# Substitutions in a nanobody against a Bacillaceae IDEAL domain-containing protein

The target is an IDEAL domain-containing protein from Bacillaceae.

Target sequence: MEKLKIGDWVYYTGDEQQLEGALGYVDRIIDSYCVIEFVQDYNGKRLNRRKICTIEELIPAKSKSPMTKEDFDTLIDLALATRDFEWCKQLMEQLKGPKNDKVG

Starting nanobody, numbered sequentially along the chain: QVQLVESGGGSVQAGGSLRLSCAASGRTFSRYNMAWFRQAPGKERENVAVIDRKGYNTYYAESVKGRFTISRDNAKNTVYLQMNSLKPEDTAVYYCAATEGYYGDRTDPANYDYWGQGTQVTVSS

Predicted structure:
């Protein structure tokens, strides 16, 4: 079982069928629970769904998400609100168009 | 770890149908997202279809949408590709692939950890 941090990207694999494979980020961690903000479903359709998940319901994303500018703006606001300036810097670097693990 | 073996390939006339099977051996088949890829001579390997680990979601390449159907039977550790209305351009070696994780680009072969040996499909006009 991996240790998740605020701002980590995760995929859902719990019991809610409609969310299988949905992508979100960790908004808050309380003991063994994570509050996740889901931003895309399995098919890439935009979501705005907040859910309290157990760690067992989540798979850490191994590569960076293809986020929209709005997703970056939201995470930057969260990083600023929590005074996590290192994370804010990382988000701004990612906004330049990070390349995930793609092989042609 | 999982081993994948494809079967069901062969030769058919255009307009015909084939059903490919991919038998998985090993434990925890239900933990794997499964995909079919194909590769024609001189071309890059391309995604054909994807099915998630629970069978809730599927994805199809535009070139096969409406003609091919991916399915899985976790009790039999098997994933299927039903190919209808076959065209000569569907001629390729078809590969079954598996990964335990989710990725942003589920069509990228680099995101799949386990691969079968491939089965030849030939569609004559």
């Amino acid at each position: 079982m991996e240790k998740l941090k605020i701002g980590d990207w995760v995929y859902y694999t719990g019991d809610e069928q409609q969310l299988e494979g949905a992508l979100g980020y960790v908004d808050r961690i309380i003991d063994s629970y994570c509050v996740i903000e889901f931003v895309q479903d399995y098919n890439g359709k935009r979501l705005n769904r907040r859910k309290i998940c157990t760690i067992e319901e989540l798979i850490p994303a191994k590569s960076k998400s293809p986020m929209t500018k709005e997703d970056f703006d939201t995470l930057i606001d969260l990083a600023l609100a929590t005074r996590d300036f290192e994370w804010c810097k990382q988000l701004m670097e990612q906004l330049k168009g990070p390349k995930n693990d793609k092989v042609g | 770890q999982v081993q994948l073996v494809e079967s069901g390939g062969g030769s058919v006339q255009a307009g015909g149908s084939l059903r490919l099977s991919c038998a998985a051996s090993g434990r925890t088949f239900s933990r794997y997202n499964m995909a079919w890829f194909r590769q024609a001579p001189g071309k890059e390997r391309e995604n054909v279809a994807v099915i998630d680990r629970k069978g809730y979601n599927t994805y199809y390449a535009e070139s096969v949408k409406g003609r091919f159907t991916i399915s899985r039977d976790n009790a039999k550790n098997t994933v299927y590709l039903q190919m209808n209305s076959l065209k000569p351009e569907d001629t390729a070696v078809y590969y079954c692939a598996a990964t335990e994780g989710y990725y942003g680009d589920r069509t990228d072969p680099a995101n799949y950890d386990y691969w079968g040996q491939g089965t030849q499909v030939t569609v004559s006009s």

Every structure and binding outcome described here is computed rather than measured.

## 1. Asn57 to Arg, Thr58 to Arg, Asn111 to Ser

This variant scores below the starting nanobody, which remains the reference. Binder Asn57 in CDR2 hydrogen-bonds to the backbone of target Glu20 and rests against target Tyr42, while binder Thr58 and Asn111 make little or no contact. The variant cannot be placed reliably; perhaps two long arginines crowd this spot.

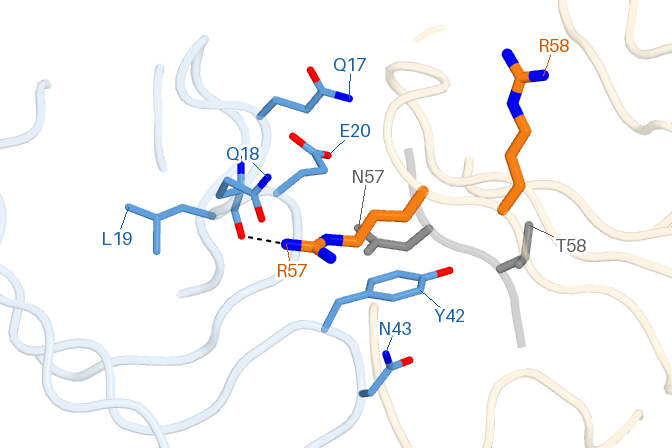
Asn57 to Arg and Thr58 to Arg near target Glu20, Tyr42 and Asn43, with old side chains gray, new ones orange and target residues blue. Each close-up shows one of several predicted models, with close polar atoms joined by dashes; the discussion ignores those that don't recur across predictions.

## 2. Gly104 to Ala, Ala110 to Ser

Predicted affinity rises, making this the reference. Binder position 104 only grazes target Tyr11 before and after, and 110 has no lasting contact, so the contacts do not explain the gain.

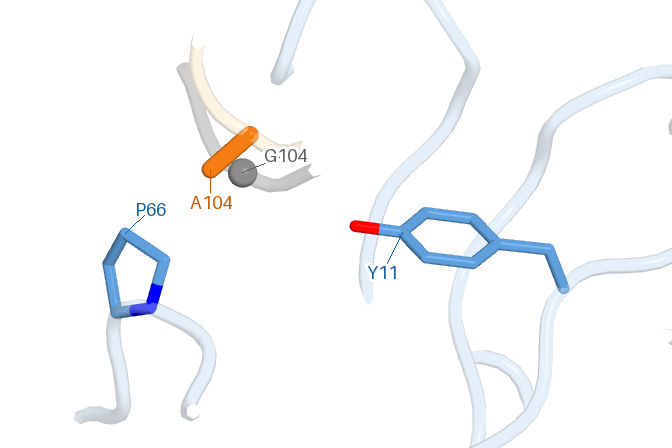
Gly104 to Ala beside target Tyr11 and Pro66.

## 3. Asp52 to Ser, Arg53 to Ser, Tyr56 to Val

The combination is predicted to be harmful and is dropped. All three original residues lie against target Glu20, and binder Arg53 hydrogen-bonds to target Thr13. Smaller side chains may give up that coverage, although the new arrangement is uncertain.

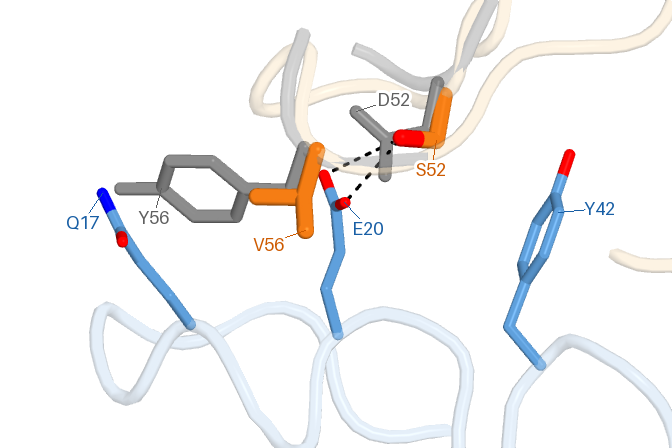
Tyr56 to Val and Asp52 to Ser near target Gln17, Glu20 and Tyr42.

## 4. Asp52 to Leu, Arg53 to Lys, Lys54 to Tyr

This variant scores above the reference and replaces it. Binder Asp52 holds a negative charge near target Glu20; leucine removes that likely repulsion and nestles against target Glu20 and Tyr42. Binder Lys53 still hydrogen-bonds to target Thr13 and adds a bond to its backbone.

Tyrosine at 54 gives up lysine's salt bridge to target Glu20, but covers target Gly14, Asp15 and Glu20. The binder backbone at 54, 56 and 57 now hydrogen-bonds to that glutamate, which may compensate. No single substitution can take the credit.

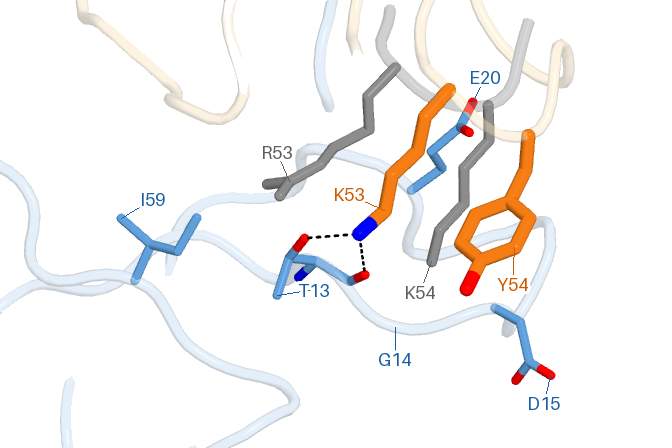
Lys54 to Tyr and Arg53 to Lys beside target Thr13, Gly14, Asp15 and Glu20.

## 5. Leu52 to Asn, Ala104 to His, Arg106 to Met

Predicted affinity falls sharply, and the reference stays. Binder Leu52 and Arg106 both lean on target Tyr42, while the backbone of binder Ala104 bonds to target Tyr11. Methionine cannot reproduce arginine's hydrogen bond to the Tyr42 backbone, one possible cost in a variant with no dependable placement.

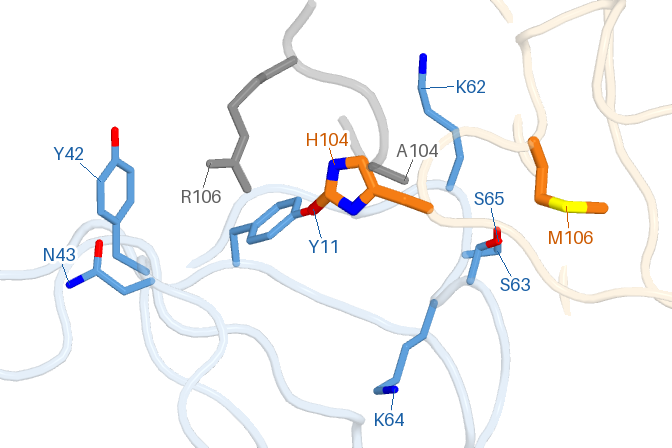
Ala104 to His and Arg106 to Met near target Tyr11, Tyr42 and Asn43.

## 6. Tyr56 to Gly, Arg106 to Tyr

This pair is expected to reduce affinity greatly and is discarded. Glycine removes the ring lying against target Gln17 and Glu20, and tyrosine may miss arginine's bond to the target Tyr42 backbone. The new contacts remain unresolved.

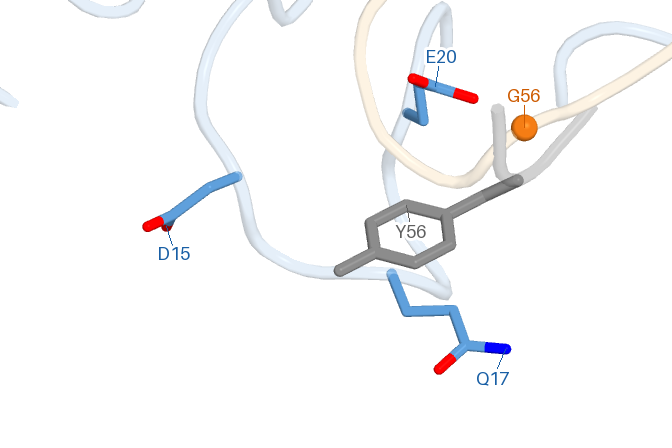
Tyr56 to Gly, overlaid on the reference pose, near target Asp15, Gln17 and Glu20.

## 7. Gly55 to Lys, Tyr56 to Phe

The variant scores far below the reference and is set aside. Both original residues hydrogen-bond to target Glu20 through their backbones. No trustworthy pose emerges, but lysine may disturb a turn that glycine allows, or the tyrosine hydroxyl may matter.

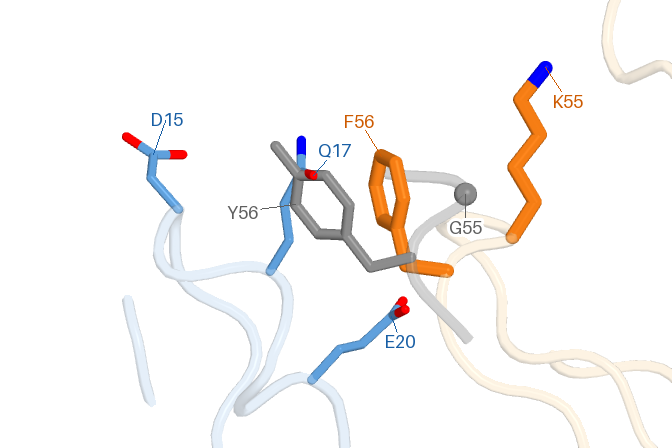
Tyr56 to Phe and Gly55 to Lys beside target Asp15, Gln17 and Glu20.

## 8. Asn33 to Ala, Thr99 to Val

Together these are predicted to be helpful, and both carry forward. Neither position contacts the target consistently, before or after. Elsewhere, binder Lys53 gains packing and a backbone hydrogen bond with target Glu20, while binder Tyr56 and Asn57 lose their backbone bonds to it. The less polar replacements may act indirectly, by changing how the loops settle.

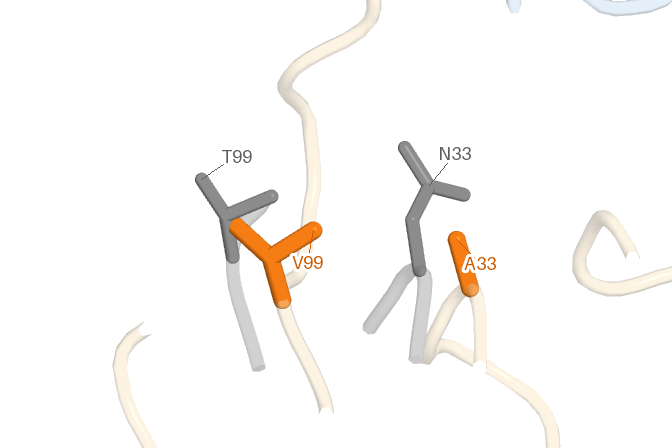
Asn33 to Ala and Thr99 to Val, with no target residue close enough to draw.

## 9. Tyr32 to Leu, Tyr54 to Trp, Ala104 to Gly

This set is expected to enhance affinity and becomes the reference. Binder Trp54 keeps tyrosine's contacts with target Gly14, Gln17 and Glu20 and also reaches Asp15, so its broader ring may suit this surface. Binder position 32 still lacks steady contact, and glycine at 104 only brushes target Tyr11, where alanine packs. Their separate effects are unknown.

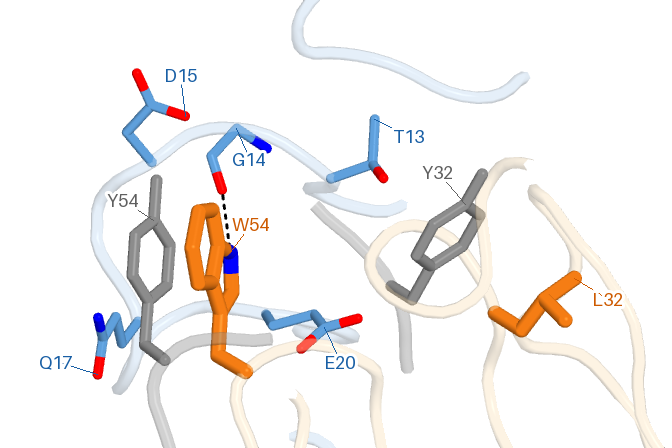
Tyr54 to Trp and Tyr32 to Leu, with target Gly14, Asp15, Gln17 and Glu20.

## 10. Asn57 to Tyr, Tyr103 to Glu, Ser110 to Asn

Predicted affinity falls steeply, leaving the reference unchanged. By now, binder Tyr103 sits among target Tyr11, Gly21 and Ile59 and hydrogen-bonds to target Thr13 and Glu20. Glutamate would replace that ring with a charge likely to repel Glu20. A bulky tyrosine at binder 57 could also break asparagine's bonds to the target backbone, while 110 has no steady contact to lose. The variant's own pose is uncertain.

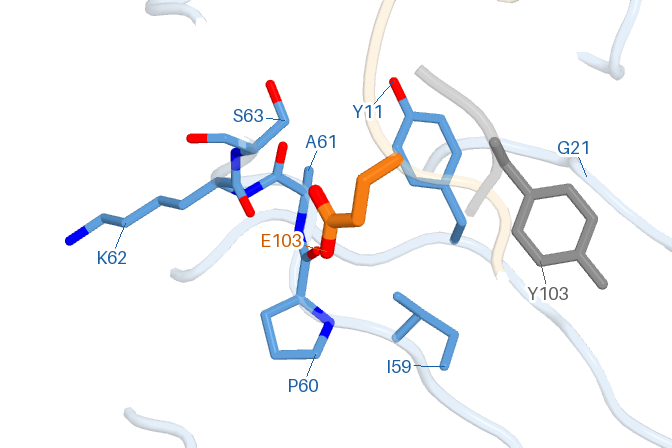
Tyr103 to Glu, overlaid on the reference pose, near target Tyr11, Gly21 and Ile59.

## 11. Trp54 to Phe, Tyr56 to Gly, Gly101 to Val

This trio is predicted to be very harmful and is not kept. It shrinks the rings covering target Asp15, Gln17, Gln18 and Glu20, and adds bulk where binder Gly101 skims target Ile59. Lost packing is a plausible cause, though the model settles on no clear arrangement.

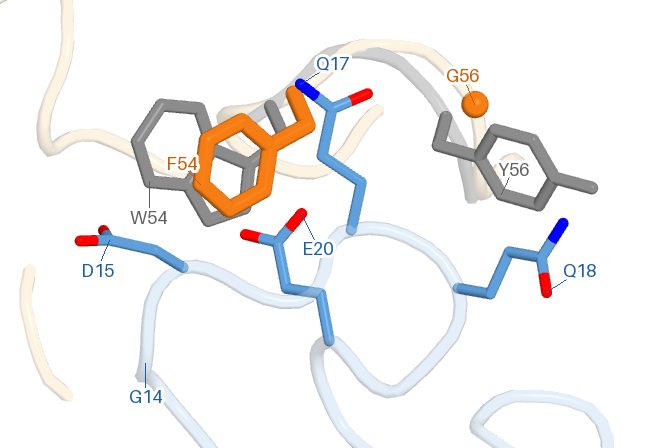
Trp54 to Phe and Tyr56 to Gly near target Asp15, Gln17, Gln18 and Glu20.

## 12. Trp54 to Val, Thr58 to Gln, Gly101 to Ile

The reference stands, as this variant scores far below it. Of tryptophan's contacts, binder Val54 retains only target Gln17. Binder Gln58 preserves the backbone hydrogen bond to target Asn43. Binder Ile101 now presses against target Ile59, but binder Tyr103 loses that contact. Both reduced coverage at 54 and competition for Ile59 may contribute.

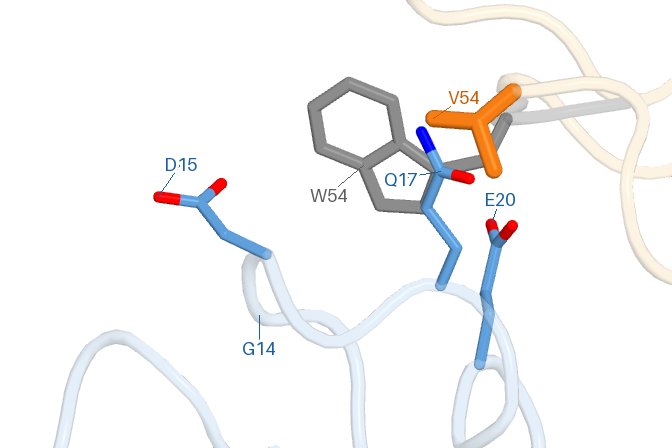
Trp54 to Val beside target Gly14, Asp15, Gln17 and Glu20.

## 13. Tyr102 to Lys, Gly104 to Phe, Arg106 to Val

A large fall in predicted affinity rules this variant out. Binder Tyr102 and Gly104 only lightly touch target Ser63 and Tyr11, respectively. The new contacts are unclear, but valine lacks the reach and hydrogen-bonding groups that arginine brings to target Tyr42.

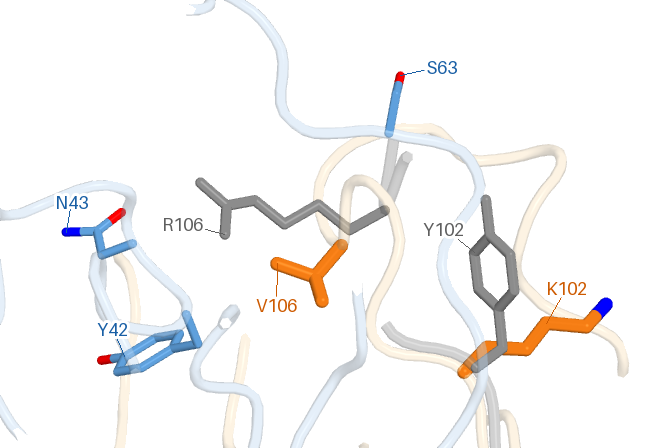
Arg106 to Val and Tyr102 to Lys near target Tyr42, Asn43 and Ser63.

## 14. Val50 to Pro, Gly104 to Glu

The pair is predicted to be strongly harmful and is left behind. The original residues make only glancing contact with target Tyr42 and Tyr11, and the variant has no reliable pose, so contacts explain little. Proline might distort the backbone leading into CDR2.

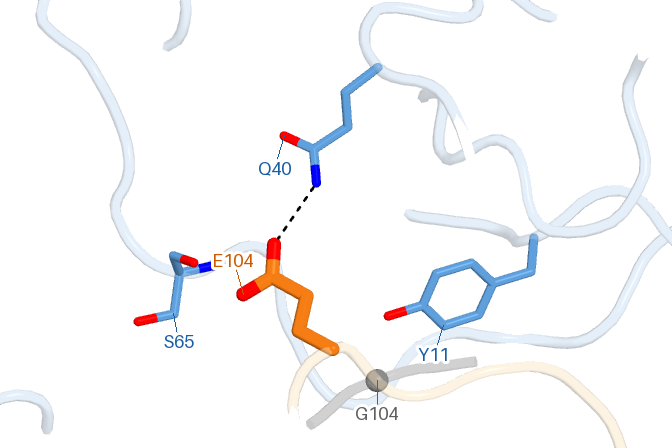
Gly104 to Glu near target Tyr11, Gln40 and Ser65.

## 15. Asn57 to Val, Tyr103 to Lys, Asn111 to Asp

These substitutions are expected to reduce affinity severely, so none is retained. Valine cannot make asparagine's side-chain bonds to the backbone of target Gln17, Gln18 and Glu20. Lysine complements Glu20 in charge but lacks the ring of binder Tyr103, and binder Asn111 scarcely meets target Lys64. With the placement unresolved, the losses at 57 and 103 are only likely causes.

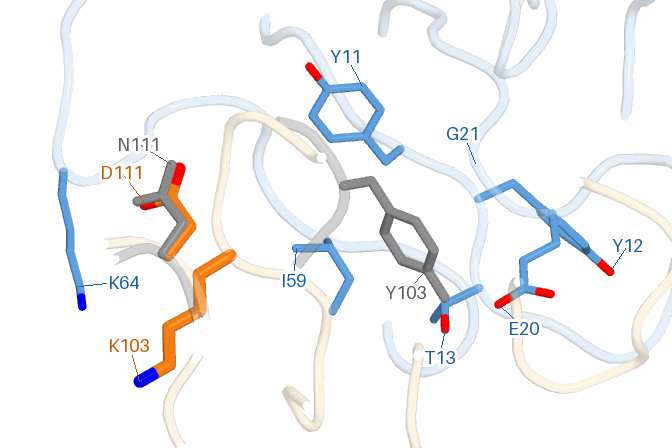
Tyr103 to Lys and Asn111 to Asp, overlaid on the reference pose, near target Tyr11, Glu20, Ile59 and Lys64.

## 16. Leu52 to Val, Tyr102 to Asp, Ser110 to Asn

This variant scores far below the reference and is dropped. Valine may be too short to span target Glu20 and Tyr42 as leucine does. Binder Tyr102 and Ser110 offer little direct contact but could help shape CDR3; the pose is too uncertain to tell.

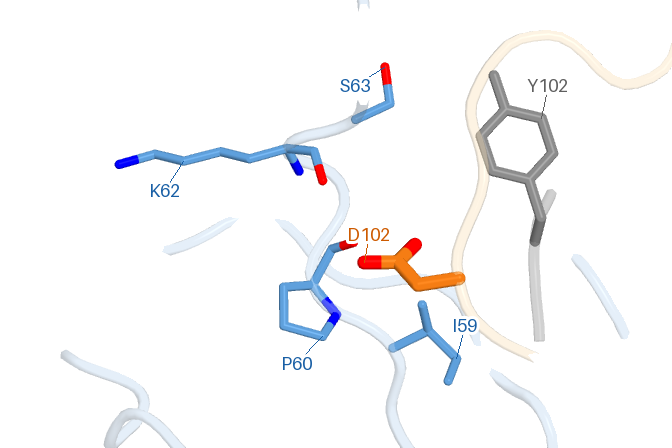
Tyr102 to Asp, overlaid on the reference pose, near target Ile59, Lys62 and Ser63.

## What this target wants from a binder

The best design is variant 9, which scores far above the start and has a confidently predicted interface. It carries the new residues Leu32, Ala33, Leu52, Lys53, Trp54, Val99 and Ser110.

Final sequence: QVQLVESGGGSVQAGGSLRLSCAASGRTFSRLAMAWFRQAPGKERENVAVILKWGYNTYYAESVKGRFTISRDNAKNTVYLQMNSLKPEDTAVYYCAAVEGYYGDRTDPSNYDYWGQGTQVTVSS

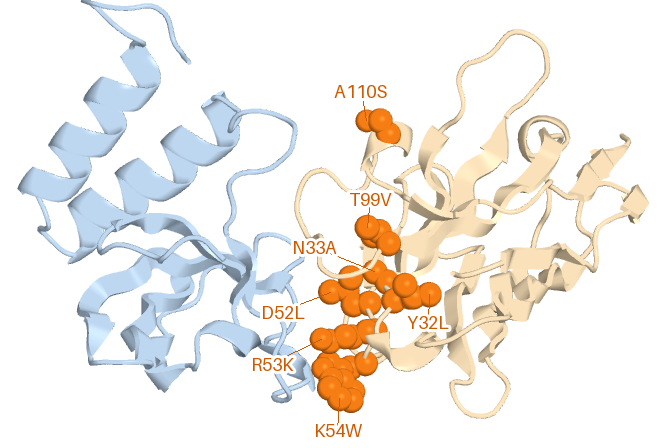
The final complex, with the target pale blue, the binder pale orange and side chains that differ from the start as orange spheres.

The predictions favor surrounding target Glu20 with packing and hydrogen bonds. In the binder's CDR2, that means nonpolar Leu52, a hydrogen-bond donor at 53 for target Thr13, broad aromatics at 54 and 56 around target Gln17, and Asn57 bonding to the target backbone. In CDR3, they favor Tyr103 against target Tyr11 and Ile59, a patch that binder Tyr102 occupies at the start, and Arg106 against target Tyr42.

They disfavor variants that shrink those aromatics, place an acid near target Glu20, replace binder Asn57 or Arg106, or put large side chains at binder glycines 55, 101 and 104. Because every variant combines substitutions, each single-position preference remains an inference.